The target was an arylsulfate sulfotransferase from the Rhizobium/Agrobacterium group, or possibly one domain of it.

Target sequence: MIRKRSITLHGHRTSFSVEDPFLDELKTIARKRGLSFAALIAEIDESRPLDSNLSSALRLFVLREFKQAVEEAEEKVLERPAEANVQRNPVS

Starting design, a minibinder of 93 residues: SNAEALRLAKAFKEELKKTGAKPVDQVFIALLDFMIEKIEALDEKGLSSNSPKAKEIYKALAKAFAKFAKITGEDKTKTAKELLKVLREIANQ

Backbone model:
């Protein structure tokens, strides 16, 4: 269910609507970062492009988080041959 | 295989471009482009889908794809189910 939400950011009311699964993911990301949900939304709002509304910025933020998780997995499995043993993933 | 995963990802992207008008469809297309790029990079590095390094990347891809398919409601489509199945099979083989 999509529902319009209003939140106060830096003394201004700001609204957004996203799908419930996006909200759940945003809450999960906030928890992992040690942020309140409102604090995470404020950070995203402050960094969003001027031509983008908050709802779109929230969706793009979630996309970037998923891309980052893939890139972190990729970085973890790629080792410099000169600095690491060539055995099973020696990095711990 | 990498080729099978690429074929399905490209087919799903084309399907979404044809039918997708919602803002979330644009974001999902961007995810598919990213996934295609990462699988193509495996081929460029000579990493087959059987390699332990490729399996870890496919685990991350499967996780991201499954969540986004659910967010968009595409998780019920035949094309999304086929792609997710292949990603998971590679990741867990």
């Amino acid at each position: 269910m999509i529902r319009k939400r209003s939140i106060t950011l830096h003394g201004h009311r700001t609204s957004f609507s996203v799908e419930d699964p996006f909200l759940d993911e945003l809450k999960t990301i906030a928890r992992k970062r040690g942020l309140s949900f409102a604090a995470l939304i404020a950070e995203i709002d402050e960094s969003r492009p001027l031509d983008s509304n908050l709802s779109s910025a929230l969706r793009l933020f979630v996309l970037r988080e998923f891309k980052q998780a893939v890139e972190e997995a990729e970085e973890k499995v790629l080792e410099r041959p000169a600095e690491a043993n060539v055995q099973r993933n020696p990095v711990s | 295989s990498n080729a099978e995963a690429l074929r399905l990802a490209k087919a799903f992207k084309e399907e979404l471009k044809k039918t997708g008008a919602k803002p979330v469809d644009q974001v999902f297309i961007a995810l598919l482009d990213f996934m295609i790029e990462k699988i193509e990079a495996l081929d460029e590095k000579g990493l087959s889908s059987n390699s332990p390094k490729a399996k870890e990347i496919y685990k991350a891809l499967a996780k991201a794809f499954a969540k986004f398919a659910k967010i968009t409601g595409e998780d019920k489509t035949k094309t999304a189910k086929e792609l997710l199945k292949v990603l998971r099979e590679i990741a867990n083989q």

The site was almost entirely helical. Its nonpolar surface ran from target P21 and F22 through L60, V62, L63, F66 and V70 to V77 and L78, accompanied by charged residues including E19, E25, R59, K67, E71 and E74. The binder met it with its second and third helices. Every structure and outcome described here was computed, and statements about binding express the predicted quality of the interface, untested by experiment. Each variant was made from the template, the best design up to that point, and compared with it.

The first swap, F34V, replaced a ring on the binder's second helix that lay against target K67, V70 and E71. The variant scored below the template and was dropped. Valine kept only the contact with K67, which suggested that it was too short to span this stretch of the target helix.

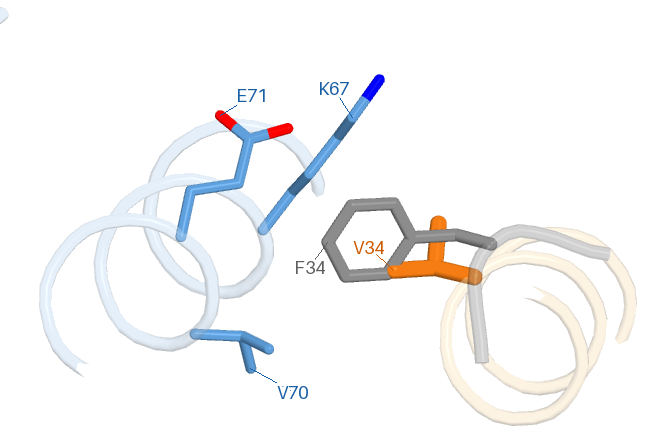
Binder swap F34V beside target K67, V70 and E71, with the old side chain in gray, the new one in orange and target residues in blue. In every panel, a dashed line is a polar contact in that particular model; the discussion ignores those that don't recur across predictions.

F12Q changed a residue of the first helix that had no lasting contact with the target. Predicted binding was essentially unchanged, and the template stayed. Glutamine made no stable contact either, as expected for a position outside the interface.

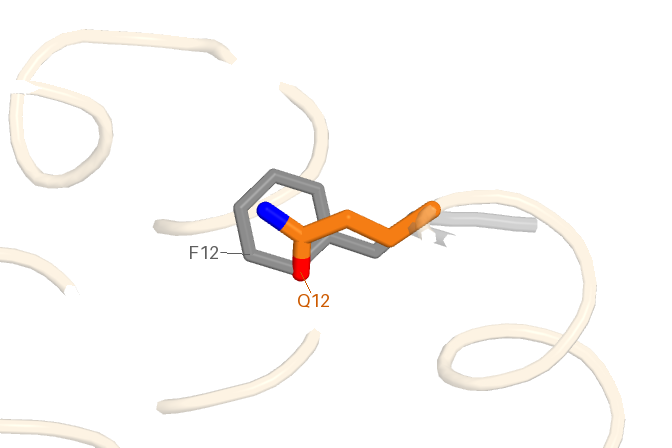
Binder swap F12Q, with no target residue near enough to draw.

T72V/E74Q altered a threonine on the binder's third helix and a glutamate in the following loop, neither in regular contact with the target. The pair came out ahead in the prediction and became the template. V72 now touched target F22, and binder I71 added contacts with target E25 and F66, while Q74 remained off the interface. Exchanging a hydroxyl for a methyl group may have helped this end of the helix settle against the aromatic residues, although neither swap was tested alone.

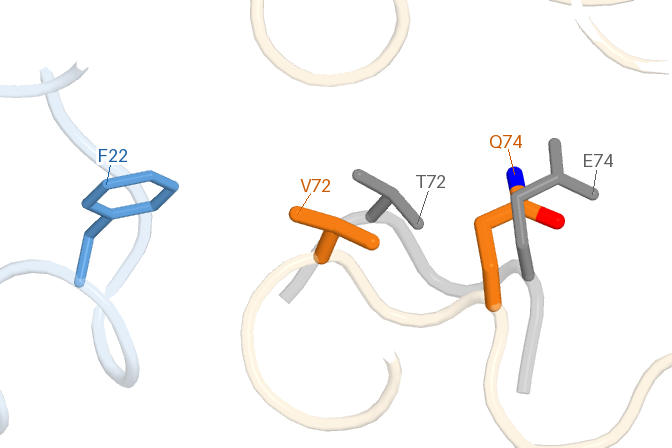
Binder swaps T72V/E74Q, shown with target F22.

K45R exchanged one basic residue for another where the second helix met target L78. The variant scored about level with the template and was not kept. Arginine also rested on L78, so the hydrocarbon stem of either side chain seemed to serve.

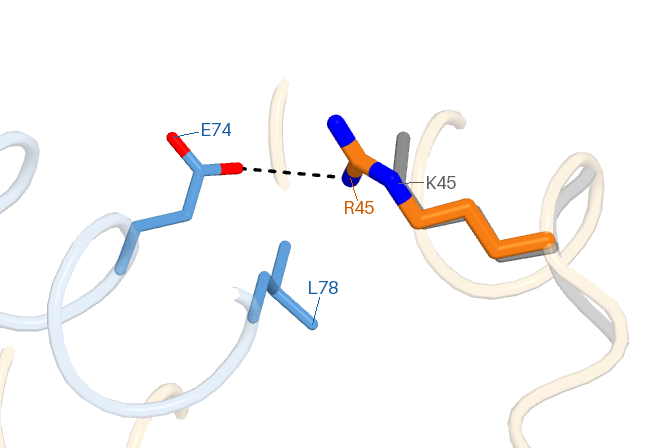
Binder swap K45R near target E74 and L78.

In V24I/V72E, both of the original valines touched target F22, and V24 also touched E19. Predicted binding was reduced. I24 retained only F22, and E72 sat close to the likewise negative target E19. Binder V27 also lost target R59, and binder K38 lost its salt bridge to target E71, while binder A64 gained target F66. Charge repulsion was a plausible cause, but the isoleucine could have contributed.

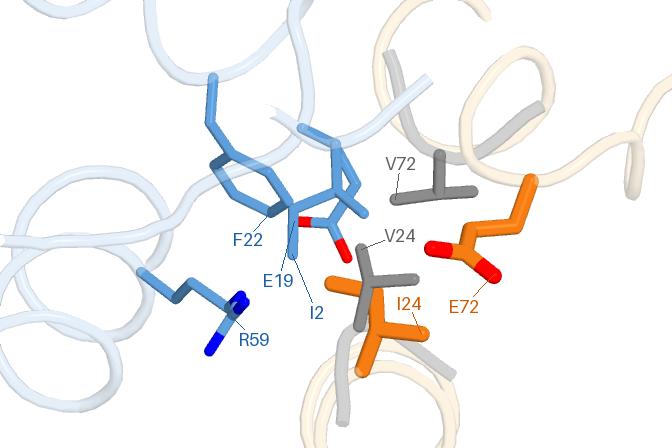
Binder swaps V24I/V72E among target I2, E19, F22 and R59.

T77S removed a methyl group from a binder loop residue that did not consistently reach the target. It made no appreciable difference to the prediction and was left out. Serine likewise stayed clear of the interface, presumably leaving nothing there to gain or lose.

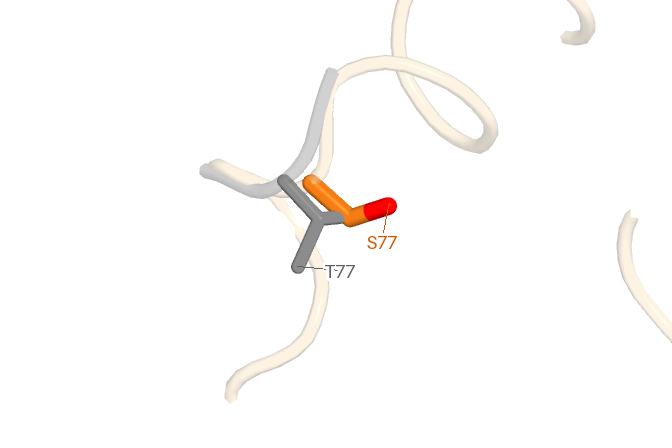
Binder swap T77S, with no target residue within drawing range.

L61I/I71W changed two residues of the third helix: L61 lay on target V70, and I71 on P21, F22, E25 and F66. The variant came out behind in the prediction. I61 still met V70, and binder A64 gained F66, but W71 touched only target E19 and P21. The indole was probably too bulky for the place isoleucine had occupied beside the two phenylalanines, though a cost from L61I could not be excluded.

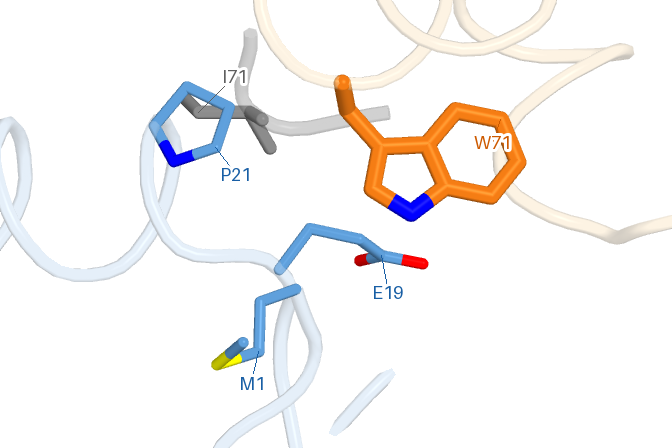
Binder swap I71W near target M1, E19 and P21, with the old binder overlaid on the new pose.

V24T/F68Q put polar side chains in place of V24, which touched target E19 and F22, and F68, which touched F22, L63 and F66. This variant scored below the template. T24 shifted to target R59 and Q68 kept only F66, which binder A64 also reached. Both positions had let go of F22, so poorer coverage of the nonpolar patch was the likely reason, with the share of each swap unknown.

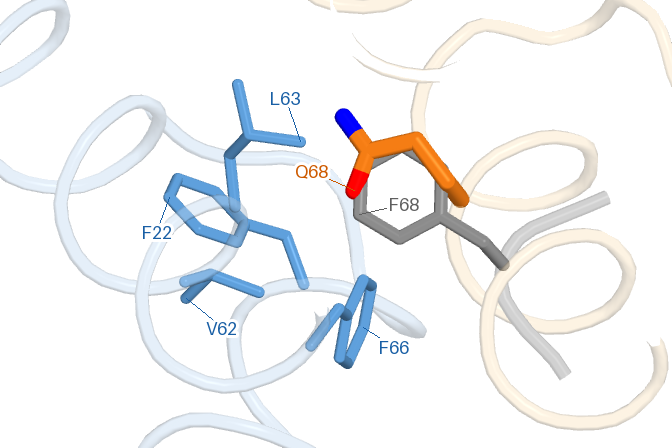
Binder swap F68Q facing target F22, V62, L63 and F66.

F34E placed an acid where the phenyl ring had covered target K67, V70 and E71. Predicted binding was greatly reduced, and the binder could no longer be placed reliably on the target. No new contacts could be assigned, but a carboxylate would be expected to sit poorly between nonpolar V70 and acidic E71.

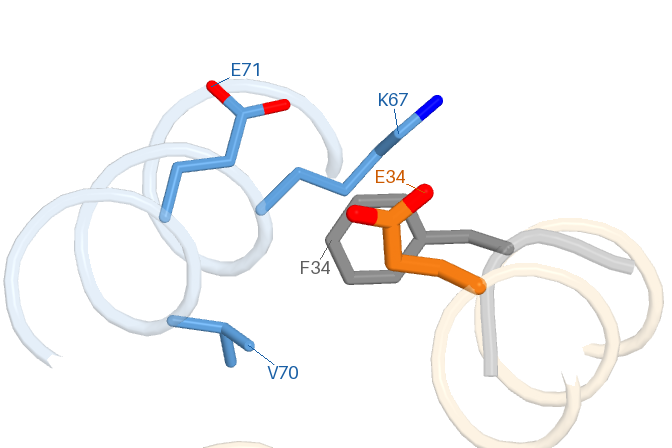
Binder swap F34E, shown with target K67, V70 and E71.

F34L offered leucine to the same three target residues. The variant fell behind the template in the prediction. Leucine held K67 and V70 but missed E71, and binder V27 lost target R59. As with valine, hydrophobic character apparently did not suffice without the reach and flat face of the ring.

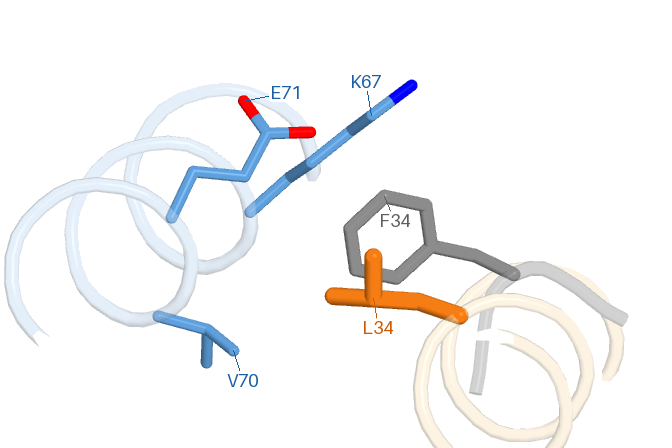
Binder swap F34L against target K67, V70 and E71.

V27L/L31F enlarged two residues one turn apart on the second helix; V27 had touched target R59 and L63, and L31 had touched L63. Predicted binding was improved, and both swaps entered the template. L27 reached target F22, R59 and L60, while F31 maintained the contact with L63. The larger nonpolar side chains probably filled the space between the proteins more completely, but the gain could be assigned only to the pair.

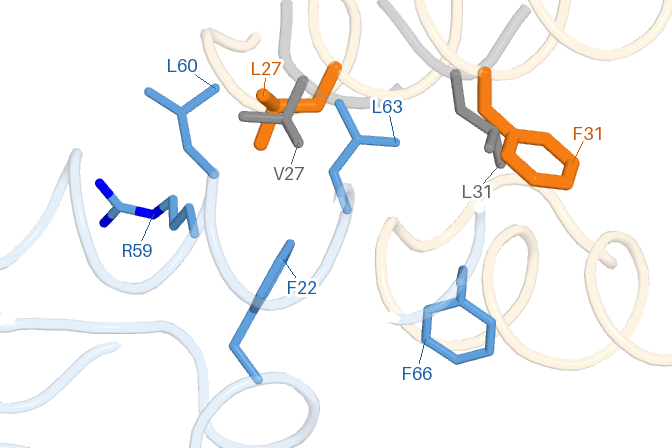
Binder swaps V27L/L31F among target F22, R59, L60, L63 and F66.

K38E/K53L replaced two lysines: K38 formed salt bridges with target E71 and E74, and K53 leaned on target V77. The variant scored below the new template. E38 now faced both glutamates with a charge like their own. L53 touched target V77 and L78, and binder K45 formed a salt bridge to target E74, but these additions seemed insufficient to offset the charge reversal.

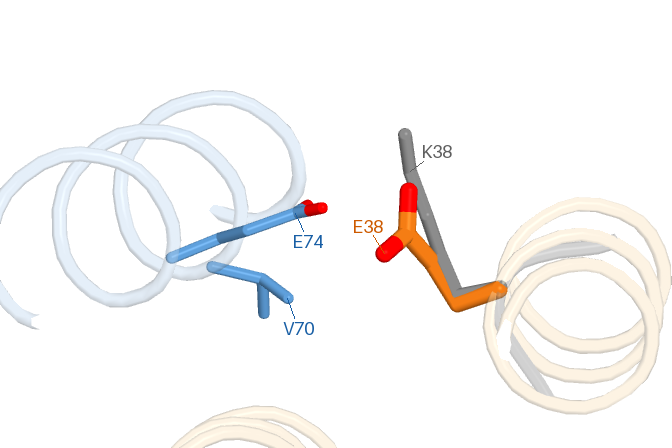
Binder swap K38E near target V70 and E74, with the old binder overlaid on the new pose.

K38L/V72W changed that same bridging lysine together with the valine that rested on target F22. The pair came out far behind in the prediction. L38 touched target E74 but could form no salt bridge. W72 kept F22, while binder V24, L27 and F68 all lost it. The tryptophan may have crowded its neighbours away, and that effect could not be separated from the missing positive charge.

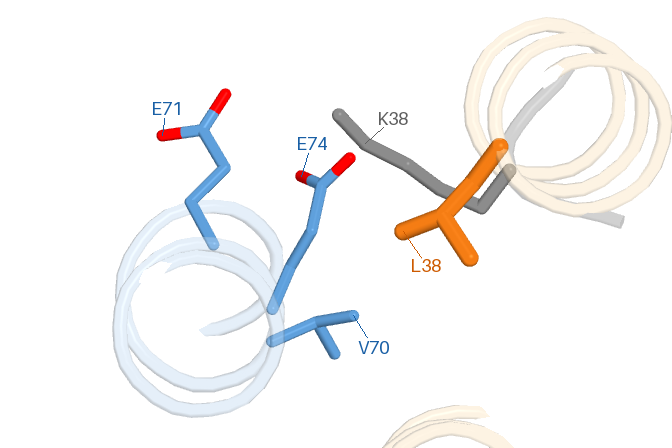
Binder swap K38L beside target V70, E71 and E74.

F31W/K53F introduced aromatic side chains of greater bulk where F31 met target L63 and K53 met V77. Predicted binding was about the same, so the template stood. W31 spread over target L63, F66 and K67, and F53 over E74, V77 and L78. Meanwhile binder K38 lost its bridge to target E71 and its packing against E74, and binder K45 parted from L78. The gains and losses may simply have cancelled.

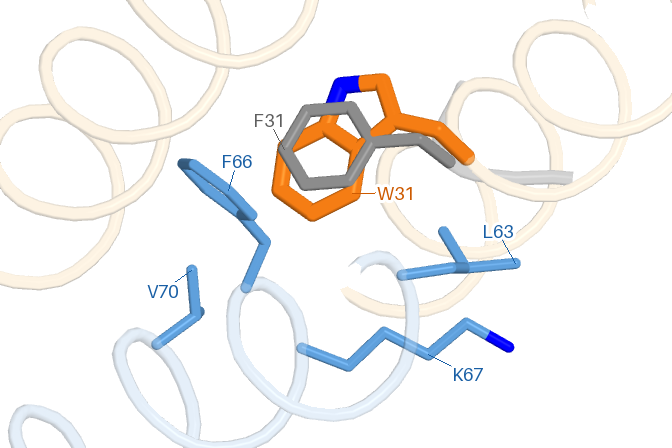
Binder swap F31W facing target L63, F66, K67 and V70.

F34A/K67L replaced the ring that covered target K67, V70 and E71, along with the binder's own K67, which lay against target F66. The variant scored far below the template. It yielded no dependable model of the complex. Losing the ring was a likely cause, given the earlier swaps at position 34, although the lysine might also have mattered.

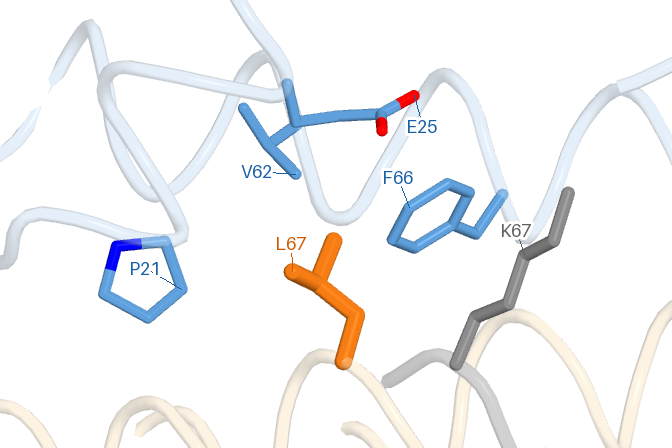
Binder swap K67L, shown with target P21, E25, V62 and F66.

F34R put a long, basic side chain in place of the ring on target K67, V70 and E71. Predicted binding fell sharply. Arginine touched only K67, and binder A60 lost target V70, although binder L27 gained L63. Length alone evidently could not replace the ring, perhaps because V70 was left less covered and the new charge lay beside a lysine.

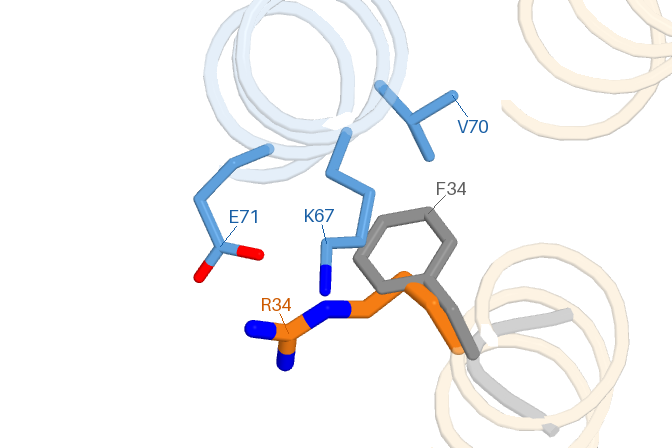
Binder swap F34R beside target K67, V70 and E71.

F28L changed a residue of the second helix that had no persistent contact with the target. The variant scored above the template and took its place. L28 did not engage the target either, but binder F31 gained target F66 and binder F68 gained V62, while binder I57 lost L78 and binder V72 lost F22. These exchanges did not clearly explain the result; a small adjustment in the packing of the binder's own helices was one possibility.

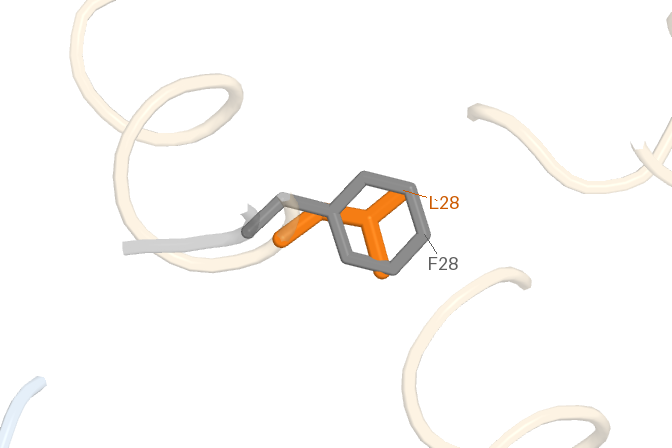
Binder swap F28L, with no target residue close enough to appear.

F31Y/K45I added a hydroxyl to the ring lying on target L63 and F66, and replaced the lysine at target L78. The variant came out far behind in the prediction. Y31 kept F66 and formed a hydrogen bond to target E25 but left L63, and I45 made no sustained contact. The hydroxyl may have drawn the ring out of its nonpolar seat, though the loss at position 45 could also have been responsible.

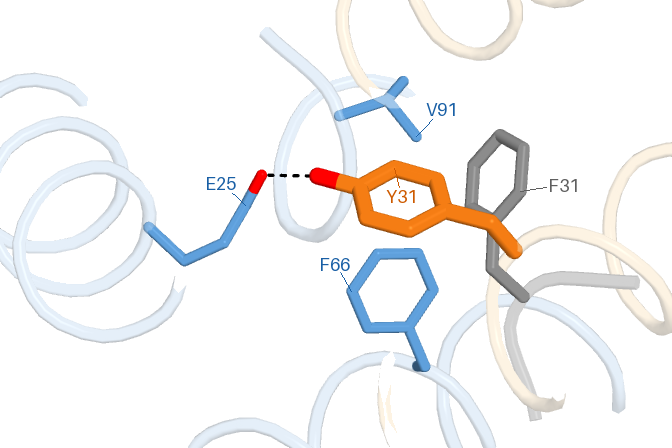
Binder swap F31Y near target E25, F66 and V91, with the old binder overlaid on the new pose.

L27W enlarged the leucine that touched target F22 and R59. Predicted binding was reduced. Tryptophan reached target S56, R59, L60 and L63, and binder V24 gained E19, but position 27 no longer met F22. The wider footprint probably reflected a side chain too large to fit where leucine had.

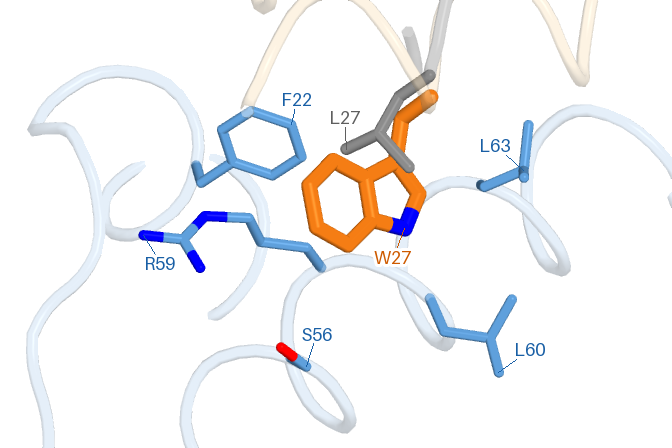
Binder swap L27W among target F22, S56, R59, L60 and L63.

The best design overall was the template that carried V27L/F28L/L31F/T72V/E74Q. It scored far above the starting design, and its interface was predicted with confidence.

Final sequence: SNAEALRLAKAFKEELKKTGAKPVDQLLIAFLDFMIEKIEALDEKGLSSNSPKAKEIYKALAKAFAKFAKIVGQDKTKTAKELLKVLREIANQ

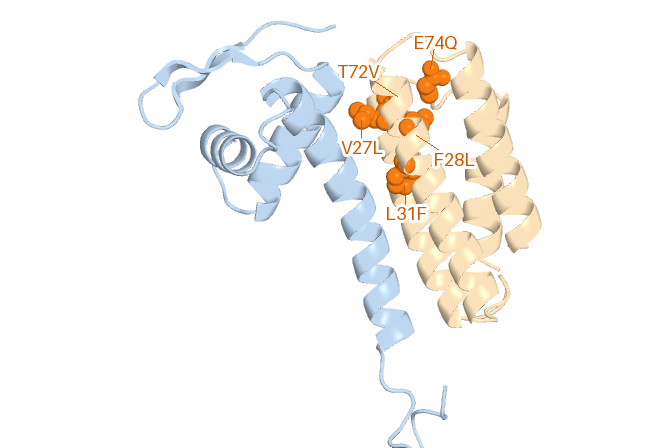
The whole final complex, with the target in pale blue, the binder in pale orange and the side chains that differ from the start as orange spheres.

Against this target, the predictions favored a nonpolar face built from two helices, with complementary charges at its edges. The clearest requirement was phenylalanine at binder position 34, across target K67, V70 and E71; smaller aliphatic residues scored below it, and charged ones far below. Around target F22, L63 and F66, the preferred binder residues were V24, L27, F31, F68 and I71, with valine at 72, although most of that evidence came from paired swaps. Leucine was favored over phenylalanine at 28 without itself engaging the target. Binder I57, A60 and L61 extended the face over target V70 and V77. Binder K38 supplied a positive charge for target E71 and E74, and binder K67 paired with target E25.

The predictions went against variants with acids at binder positions 38 or 72, near the target's glutamates, and those with polar groups at 24, 31 or 68. They also went against those with tryptophan at 27, 71 or 72, each of which disturbed contacts with target F22. What they favored was side chains sized to fit, keeping F22 covered and the salt bridges of binder K38 intact.